# Helical minibinders against a Fusarium sambucinum protein

The target, encoded on chromosome 3 in the Fusarium sambucinum species complex and possibly one domain of a larger protein: MPTTSGTVSSFDGGNKITATFVVDGVQCTFNGSFDPPVGDFNSYDAKLDYSDIKQLTTQREFRGKVSSQNLIIDTNNGAKITSHSDKPISPVSQFSGRGSWEHS

The starting minibinder, 74 residues long: SSLAAILVGRYSDFLGRALKNGDSKEKINVLVLMIRHQKRRLKRAIKKADPEDQKDYRGLIKYADRLIAKAKRQ

In silico complex, binder last:
């Protein structure tokens, strides 16, 4: 199962996420919205687990959870983003959302 | 303010941290790529921005360029 490293940032009061990874020389960026919002975080220590770059396309629903310093996002088609923050991501919660992948 | 401006700033901060921590060349190169992508978008956004935002965006570009140059020297 291929794994690559990248970044995850939240913004807009914790409503929005941007996650960026480089896969086979292609920059793949996921932009989405949390429901409910997740606390502020910025991490360049994120990992993307995927089976096929085709998973990293179009609009995807996701679910996830935040605990203490860890964020986990699973898209509905099997891609997984994990991220570790130096500071606690408060509060501990589960969430869902929707986002879109872009390749550049 | 533009999303590209936010990301240029954040990715530049990440690059600064990676350089300080002595992270791998692979991680540094990925961060440089991410900055360059958002920098191109920010340059396009300057054309439509009001004067105050234009000044801020140019400052972000200068900041990013300094860190990229530092990364290339290592």
């Amino acid at each position: 199962m291929p794994t690559t490293s990248g970044t995850v940032s939240s913004f807009d009061g914790g409503n929005k996420i941007t996650a960026t990874f480089v896969v086979d020389g292609v920059q793949c960026t996921f932009n989405g919205s949390f429901d409910p919002p997740v606390g502020d975080f910025n991490s360049y220590d994120a990992k993307l687990d995927y089976s096929d770059i085709k998973q990293l396309t179009t609009q995807r629903e996701f679910r996830g959870k935040v605990s203490s310093q860890n964020l986990i996002i699973d898209t509905n088609n099997g891609a997984k983003i994990t991220s570790h923050s130096d500071k606690p991501i408060s509060p501990v919660s589960q969430f869902s959302g929707r986002g879109s992948w872009e390749h550049s | 303010s533009s999303l590209a401006a936010i990301l240029v700033g954040r990715y530049s901060d990440f690059l600064g941290r990676a350089l300080k921590n002595g992270d791998s060349k692979e991680k540094i190169n990925v961060l440089v790529l991410m900055i360059r992508h958002q920098k191109r978008r920010l340059k396009r956004a300057i054309k439509k921005a009001d004067p105050e935002d234009q000044k801020d965006y140019r400052g972000l570009i200068k900041y990013a360029d300094r860190l990229i140059a530092k990364a290339k020297r290592q």

The site spans target strands, including S9 to F11, T18 to V22, Q27, N42, E102 and S104, and the loop residues G25, Y44 and D45. All structures and binding effects described here are computed predictions, not measurements.

Each trial edits the template, meaning the best design so far, and is compared with it. Edited positions always belong to the binder.

## Helices 1 and 2 against the strands

Trial 1 makes L3I+R10E in helix 1. The starting design has no reliable placement on the target, so neither old residue has known partners. The variant shows reduced predicted binding and is dropped. Its placement is also uncertain, leaving no contacts to explain the result.

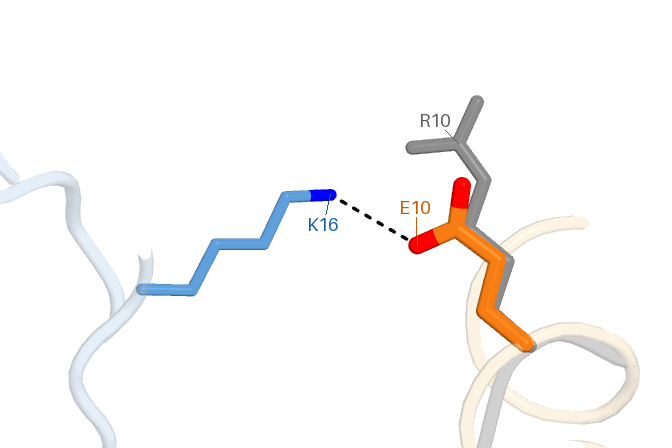
R10E near target K16, with the old binder overlaid on the new pose, the old side chain gray, the new one orange and target residues blue. Each close-up shows one of several predicted models, with close polar atoms joined by dashes; the text follows the consensus of the predictions, so the two can differ.

Trial 2 makes I6F+H37N, in helices 1 and 2 respectively, again at positions without known partners. The pair renders the binder more potent in the prediction and enters the template. A defined pose emerges: F6 rests on target S9 and F11, while N37 lies against target Q27 and hydrogen bonds to target S104. A broad ring and a compact amide may each help anchor a helix, though their shares cannot be separated.

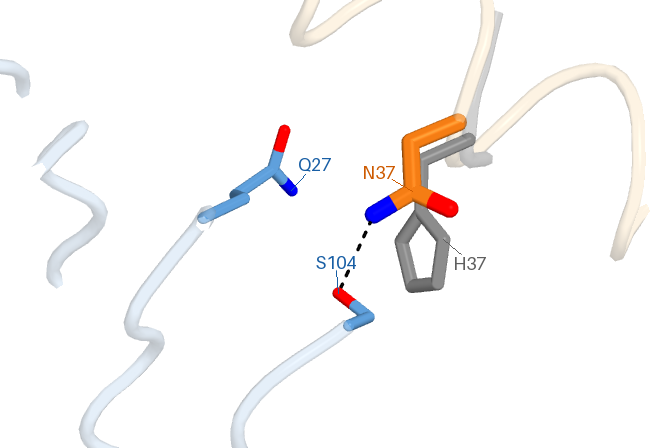
H37N with target Q27 and S104.

Trial 3 makes R10K+L33F. R10 lies against target N42 and hydrogen bonds to it, and L33, in helix 2, grazes target V22 and Q27. The combination favors modelled binding and is kept. K10 preserves the N42 contacts, and F33 settles onto V22. Binder Y11 gains target T20, while binder M34 trades target T7 for F21 and V22. Helix 2 plausibly sits more snugly on this hydrophobic patch.

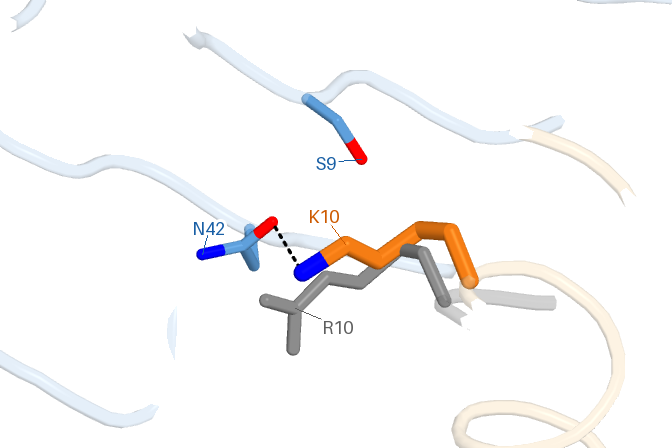
R10K with target S9 and N42.

## The Y44 loop and the strands around T20

Trial 4 makes R17Y+D23Y. R17, in helix 1, leans on target Y44, and D23, in the following binder loop, hydrogen bonds to that tyrosine. The expectation is that these edits greatly weaken binding, so the template stands. The pose becomes unreliable, perhaps because the added rings crowd Y44 or because the aspartate's hydrogen bond is needed.

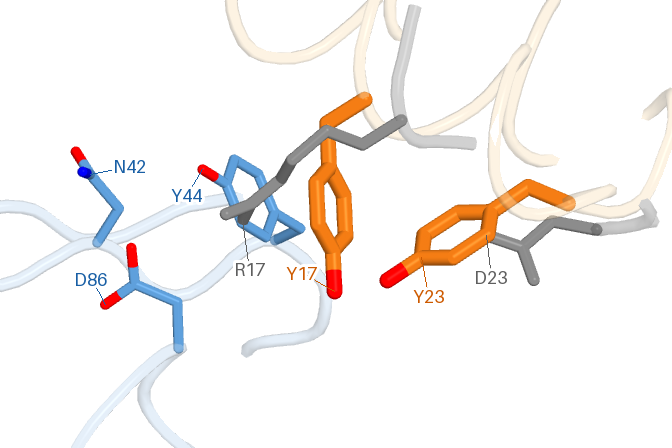
R17Y+D23Y with target N42, Y44 and D86.

Trial 5 makes L7M in helix 1, where the leucine rests on target T18. The variant shows improved computed binding and becomes the template. M7 only brushes target T18, T20 and T29. Its flexible, unbranched chain may fit these threonines more easily, although such light contacts explain little.

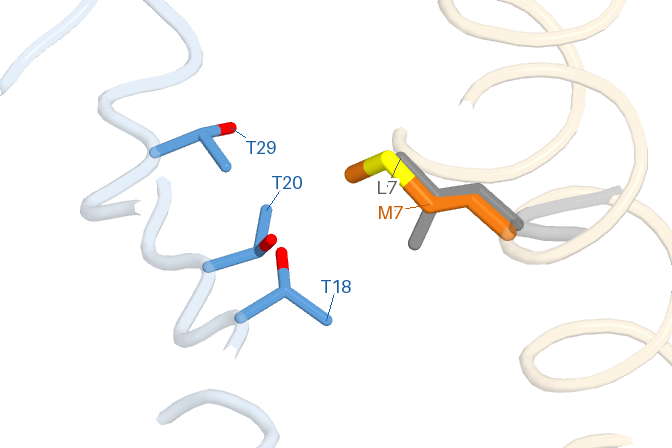
L7M with target T18, T20 and T29.

Trial 6 makes M7K+E26A. M7 skims those threonines, and E26, in helix 2, has no lasting target partner. The edits are predicted to render the binder far less potent and are discarded. K7 still reaches target T18, but binder Y11 loses a contact with target T7. A charge may be costly on this uncharged surface, though E26A could also contribute.

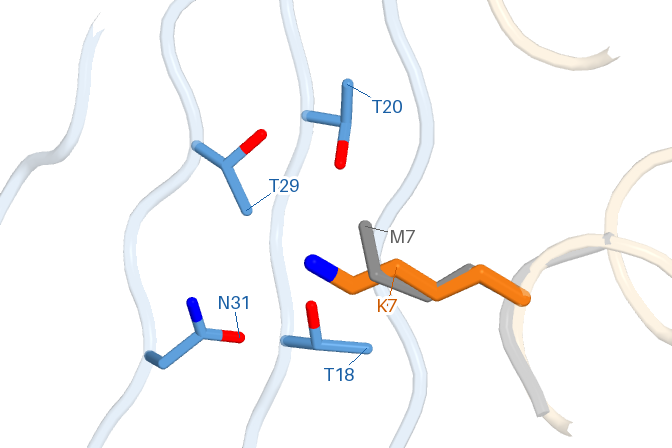
M7K with target T18, T20, T29 and N31.

## Helix 2 from Y44 to Q27

Trial 7 makes V30R+M34G in helix 2. V30 just reaches target V22, and M34 lies across target T20, F21 and V22. This pair strongly disfavors modelled binding and is rejected. No dependable pose remains. Glycine removes the packing side chain and tends to loosen helices, while arginine brings bulk and charge near V22; either could be responsible.

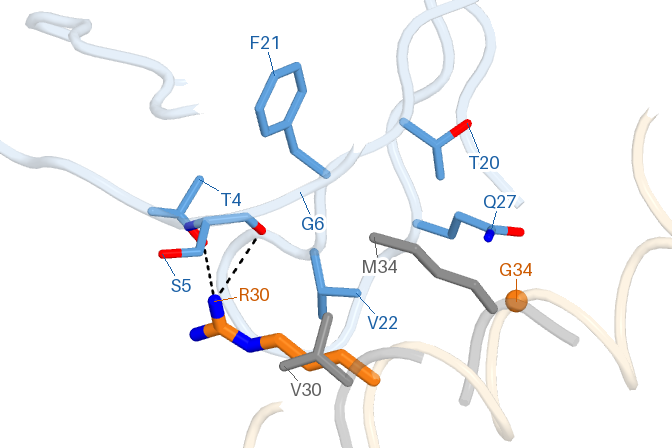
V30R+M34G with target residues including T20, F21, V22 and Q27.

Trial 8 makes Q38Y, replacing a helix 2 glutamine that lightly touches target Q27. The forecast is much weaker binding, and the template is unchanged. This edit alone leaves the placement uncertain, suggesting too little room for a ring beside Q27.

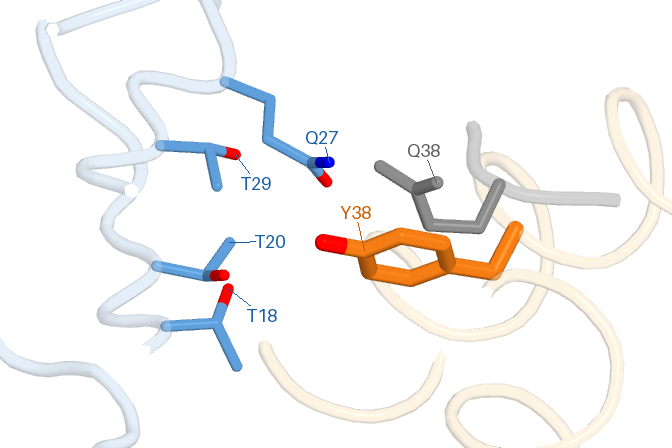
Q38Y with target T18, T20, Q27 and T29.

Trial 9 makes D23Y+L31Y. D23 touches and hydrogen bonds to target Y44, and L31 presses on the same ring from helix 2. The variant shows sharply reduced predicted binding and is set aside. The pose is again unreliable. D23Y, shared with trial 4, is a suspect, but it is never tested alone, and Y31 could also crowd Y44.

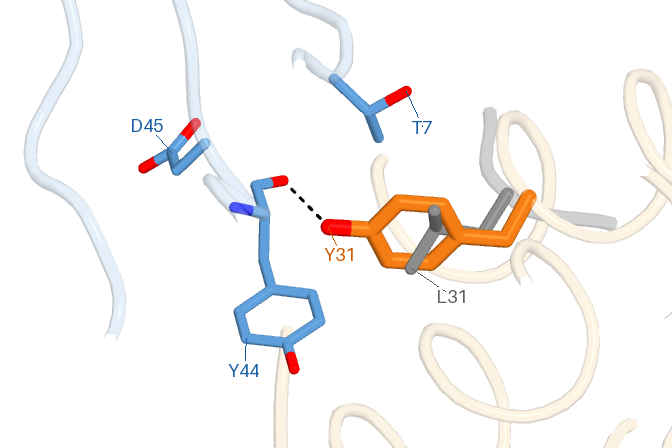
L31Y with target T7, Y44 and D45.

Trial 10 makes L31Q+M34P, changing the leucine against target Y44 and the methionine over target T20 to V22. In the model, the edits render the binder much less potent, and neither is kept. The binder has no clear placement. Proline probably disrupts helix 2, and glutamine offers Y44 a less hydrophobic partner.

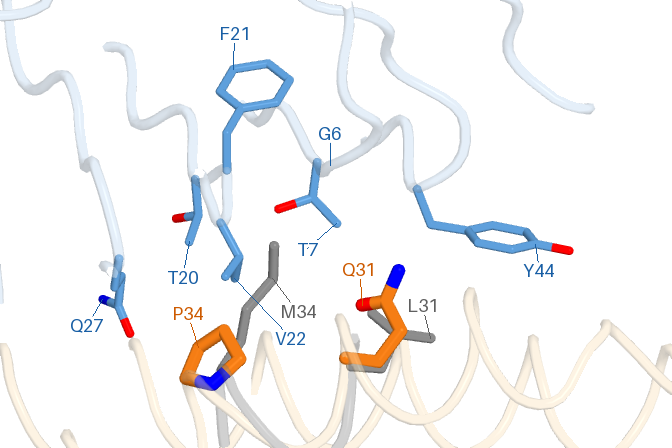
L31Q+M34P with target residues including T20, F21, V22 and Y44.

Trial 11 makes Q38D+G59A. Q38 grazes target Q27, while G59, in helix 3, has no stable target contact. Together they favor computed binding and join the template. D38 hydrogen bonds to Q27, although binder F6 loses target S9. A short acceptor seems to suit the glutamine's amide. A59 makes no stable contact either, but may steady its helix, so the credit cannot be assigned.

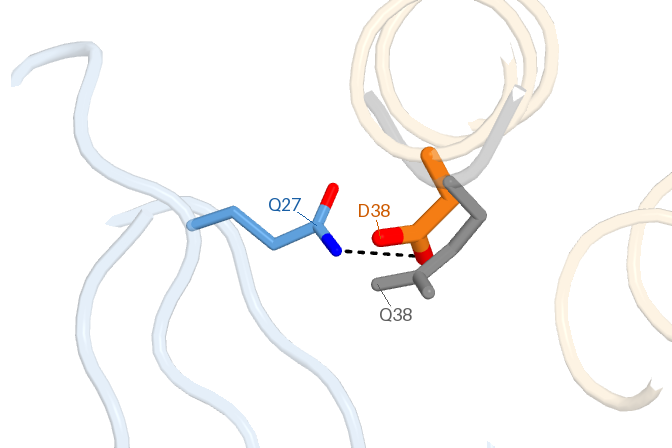
Q38D with target Q27.

## The V22 patch and its flanks

Trial 12 makes M34I alone, at the position covering target T20, F21 and V22. The edit is expected to weaken binding greatly and is dropped. I34 keeps T20 and V22 and touches target Q27, but misses F21. Binder M7 also loses target T18, and binder K10 no longer rests on target N42. The shorter, branched side chain apparently cannot match methionine's reach.

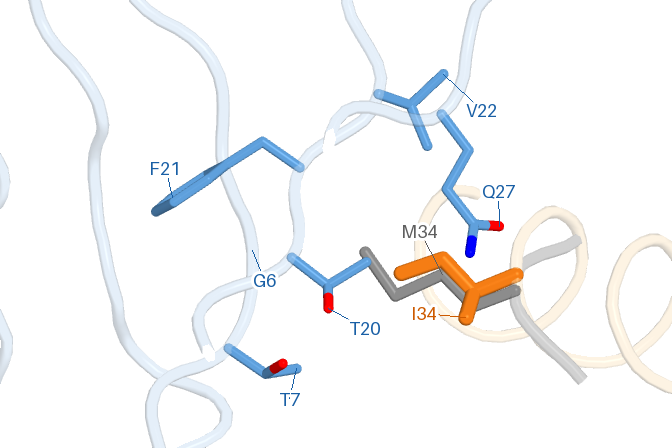
M34I with target residues including T20, F21, V22 and Q27.

Trial 13 makes R17M+I35V. R17 lies against target Y44, and I35, in helix 2, has no regular target partner. The variant shows essentially unchanged predicted binding, so the template stays. M17 still meets Y44, suggesting that this contact needs a long chain more than a charge. Binder F33 gains target G25, while binder K10 loses its packing against target N42.

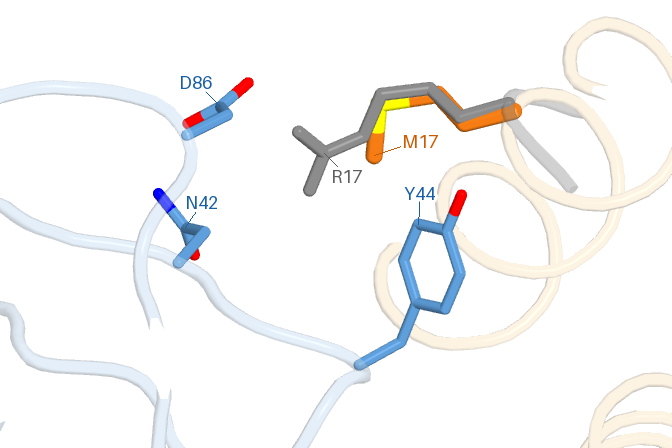
R17M with target N42, Y44 and D86.

Trial 14 makes M34I+K72E. M34 covers target T20 to V22, and K72, in helix 3, makes no persistent target contact. The pair renders the binder less potent in the model and is not adopted. I34 again exchanges target F21 for Q27, and binder F33 gains target G25. The setback is milder than with M34I alone, but E72 has no steady contact to explain why.

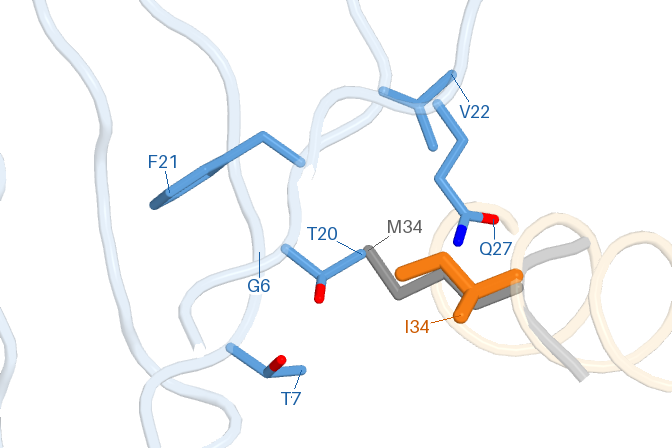
M34I with target residues including G6, T7, F21 and V22.

Trial 15 makes Y11I+R17M in helix 1. Y11 touches and hydrogen bonds to target T20, and R17 leans on target Y44. The combination favors predicted binding and is carried forward. I11 has no lasting target contact, M17 keeps Y44, and binder F6 gains target T18. The near-neutral trial 13 points tentatively to Y11I, whose smaller side chain may let helix 1 settle better.

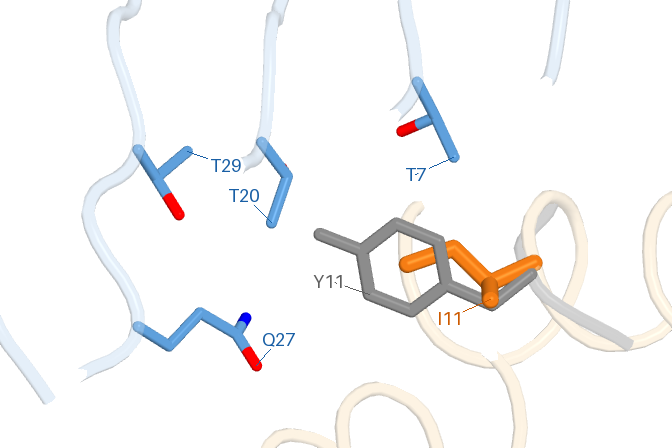
Y11I with target T7, T20, Q27 and T29.

Trial 16 makes K27I+F33L in helix 2. K27 lies along target Y44 and forms a salt bridge with target D45, while F33 rests on target V22. The prediction is that binding weakens greatly, and the template is retained. I27 and L33 still touch Y44 and V22 respectively, but the salt bridge is gone. Binder F6 loses target T18, and binder K10 slips off target S9 and N42. The missing charge, the smaller side chain at 33, or both may unsettle the interface.

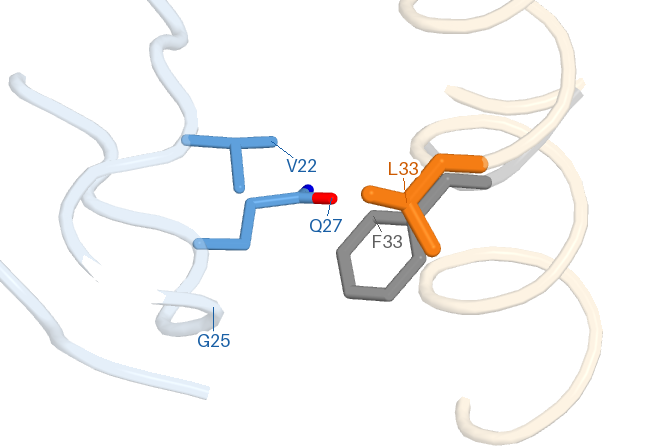
F33L with target V22, G25 and Q27.

## What the target wants

The best design comes from trial 15 and carries I6F+L7M+R10K+Y11I+R17M+L33F+H37N+Q38D+G59A. Its modelled interface is confident, and its predicted binding is far better than that of the start.

Its sequence: SSLAAFMVGKISDFLGMALKNGDSKEKINVLVFMIRNDKRRLKRAIKKADPEDQKDYRALIKYADRLIAKAKRQ

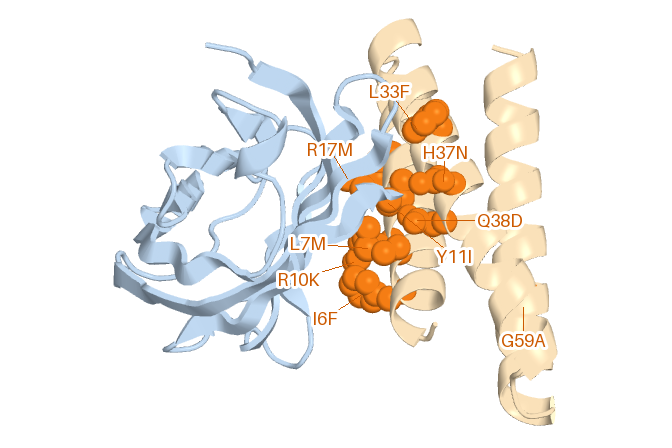
The final complex, with the target pale blue, the binder pale orange and side chains that differ from the start as orange spheres.

The predictions favor enclosing target Y44 with the nonpolar binder residues F14, M17, A18 and L31, with hydrogen bonds from binder N21 and D23. Binder K27 adds packing and pairs with target D45.

Across the strands, they favor methionine at binder position 34 over target T20 to V22, with phenylalanine at 33 alongside. Helix 1 supplies a ring at 6 against target F11 and T18, methionine at 7 against T18, and lysine at 10 bonding to target N42. Position 11 needs no direct contact. Short polar side chains, binder N37 and D38, suit target Q27, with N37 also reaching target S104, while binder R41 pairs with target E102. Several of these preferences rest on paired edits, and binder positions 14, 18, 21 and 41 are untested.

The clearest substitutions to avoid are isoleucine at binder position 34 and tyrosine at 38. With less certainty, the predictions also disfavor glycine or proline at 34, lysine at 7, extra rings around target Y44, and loss of the salt bridge to target D45.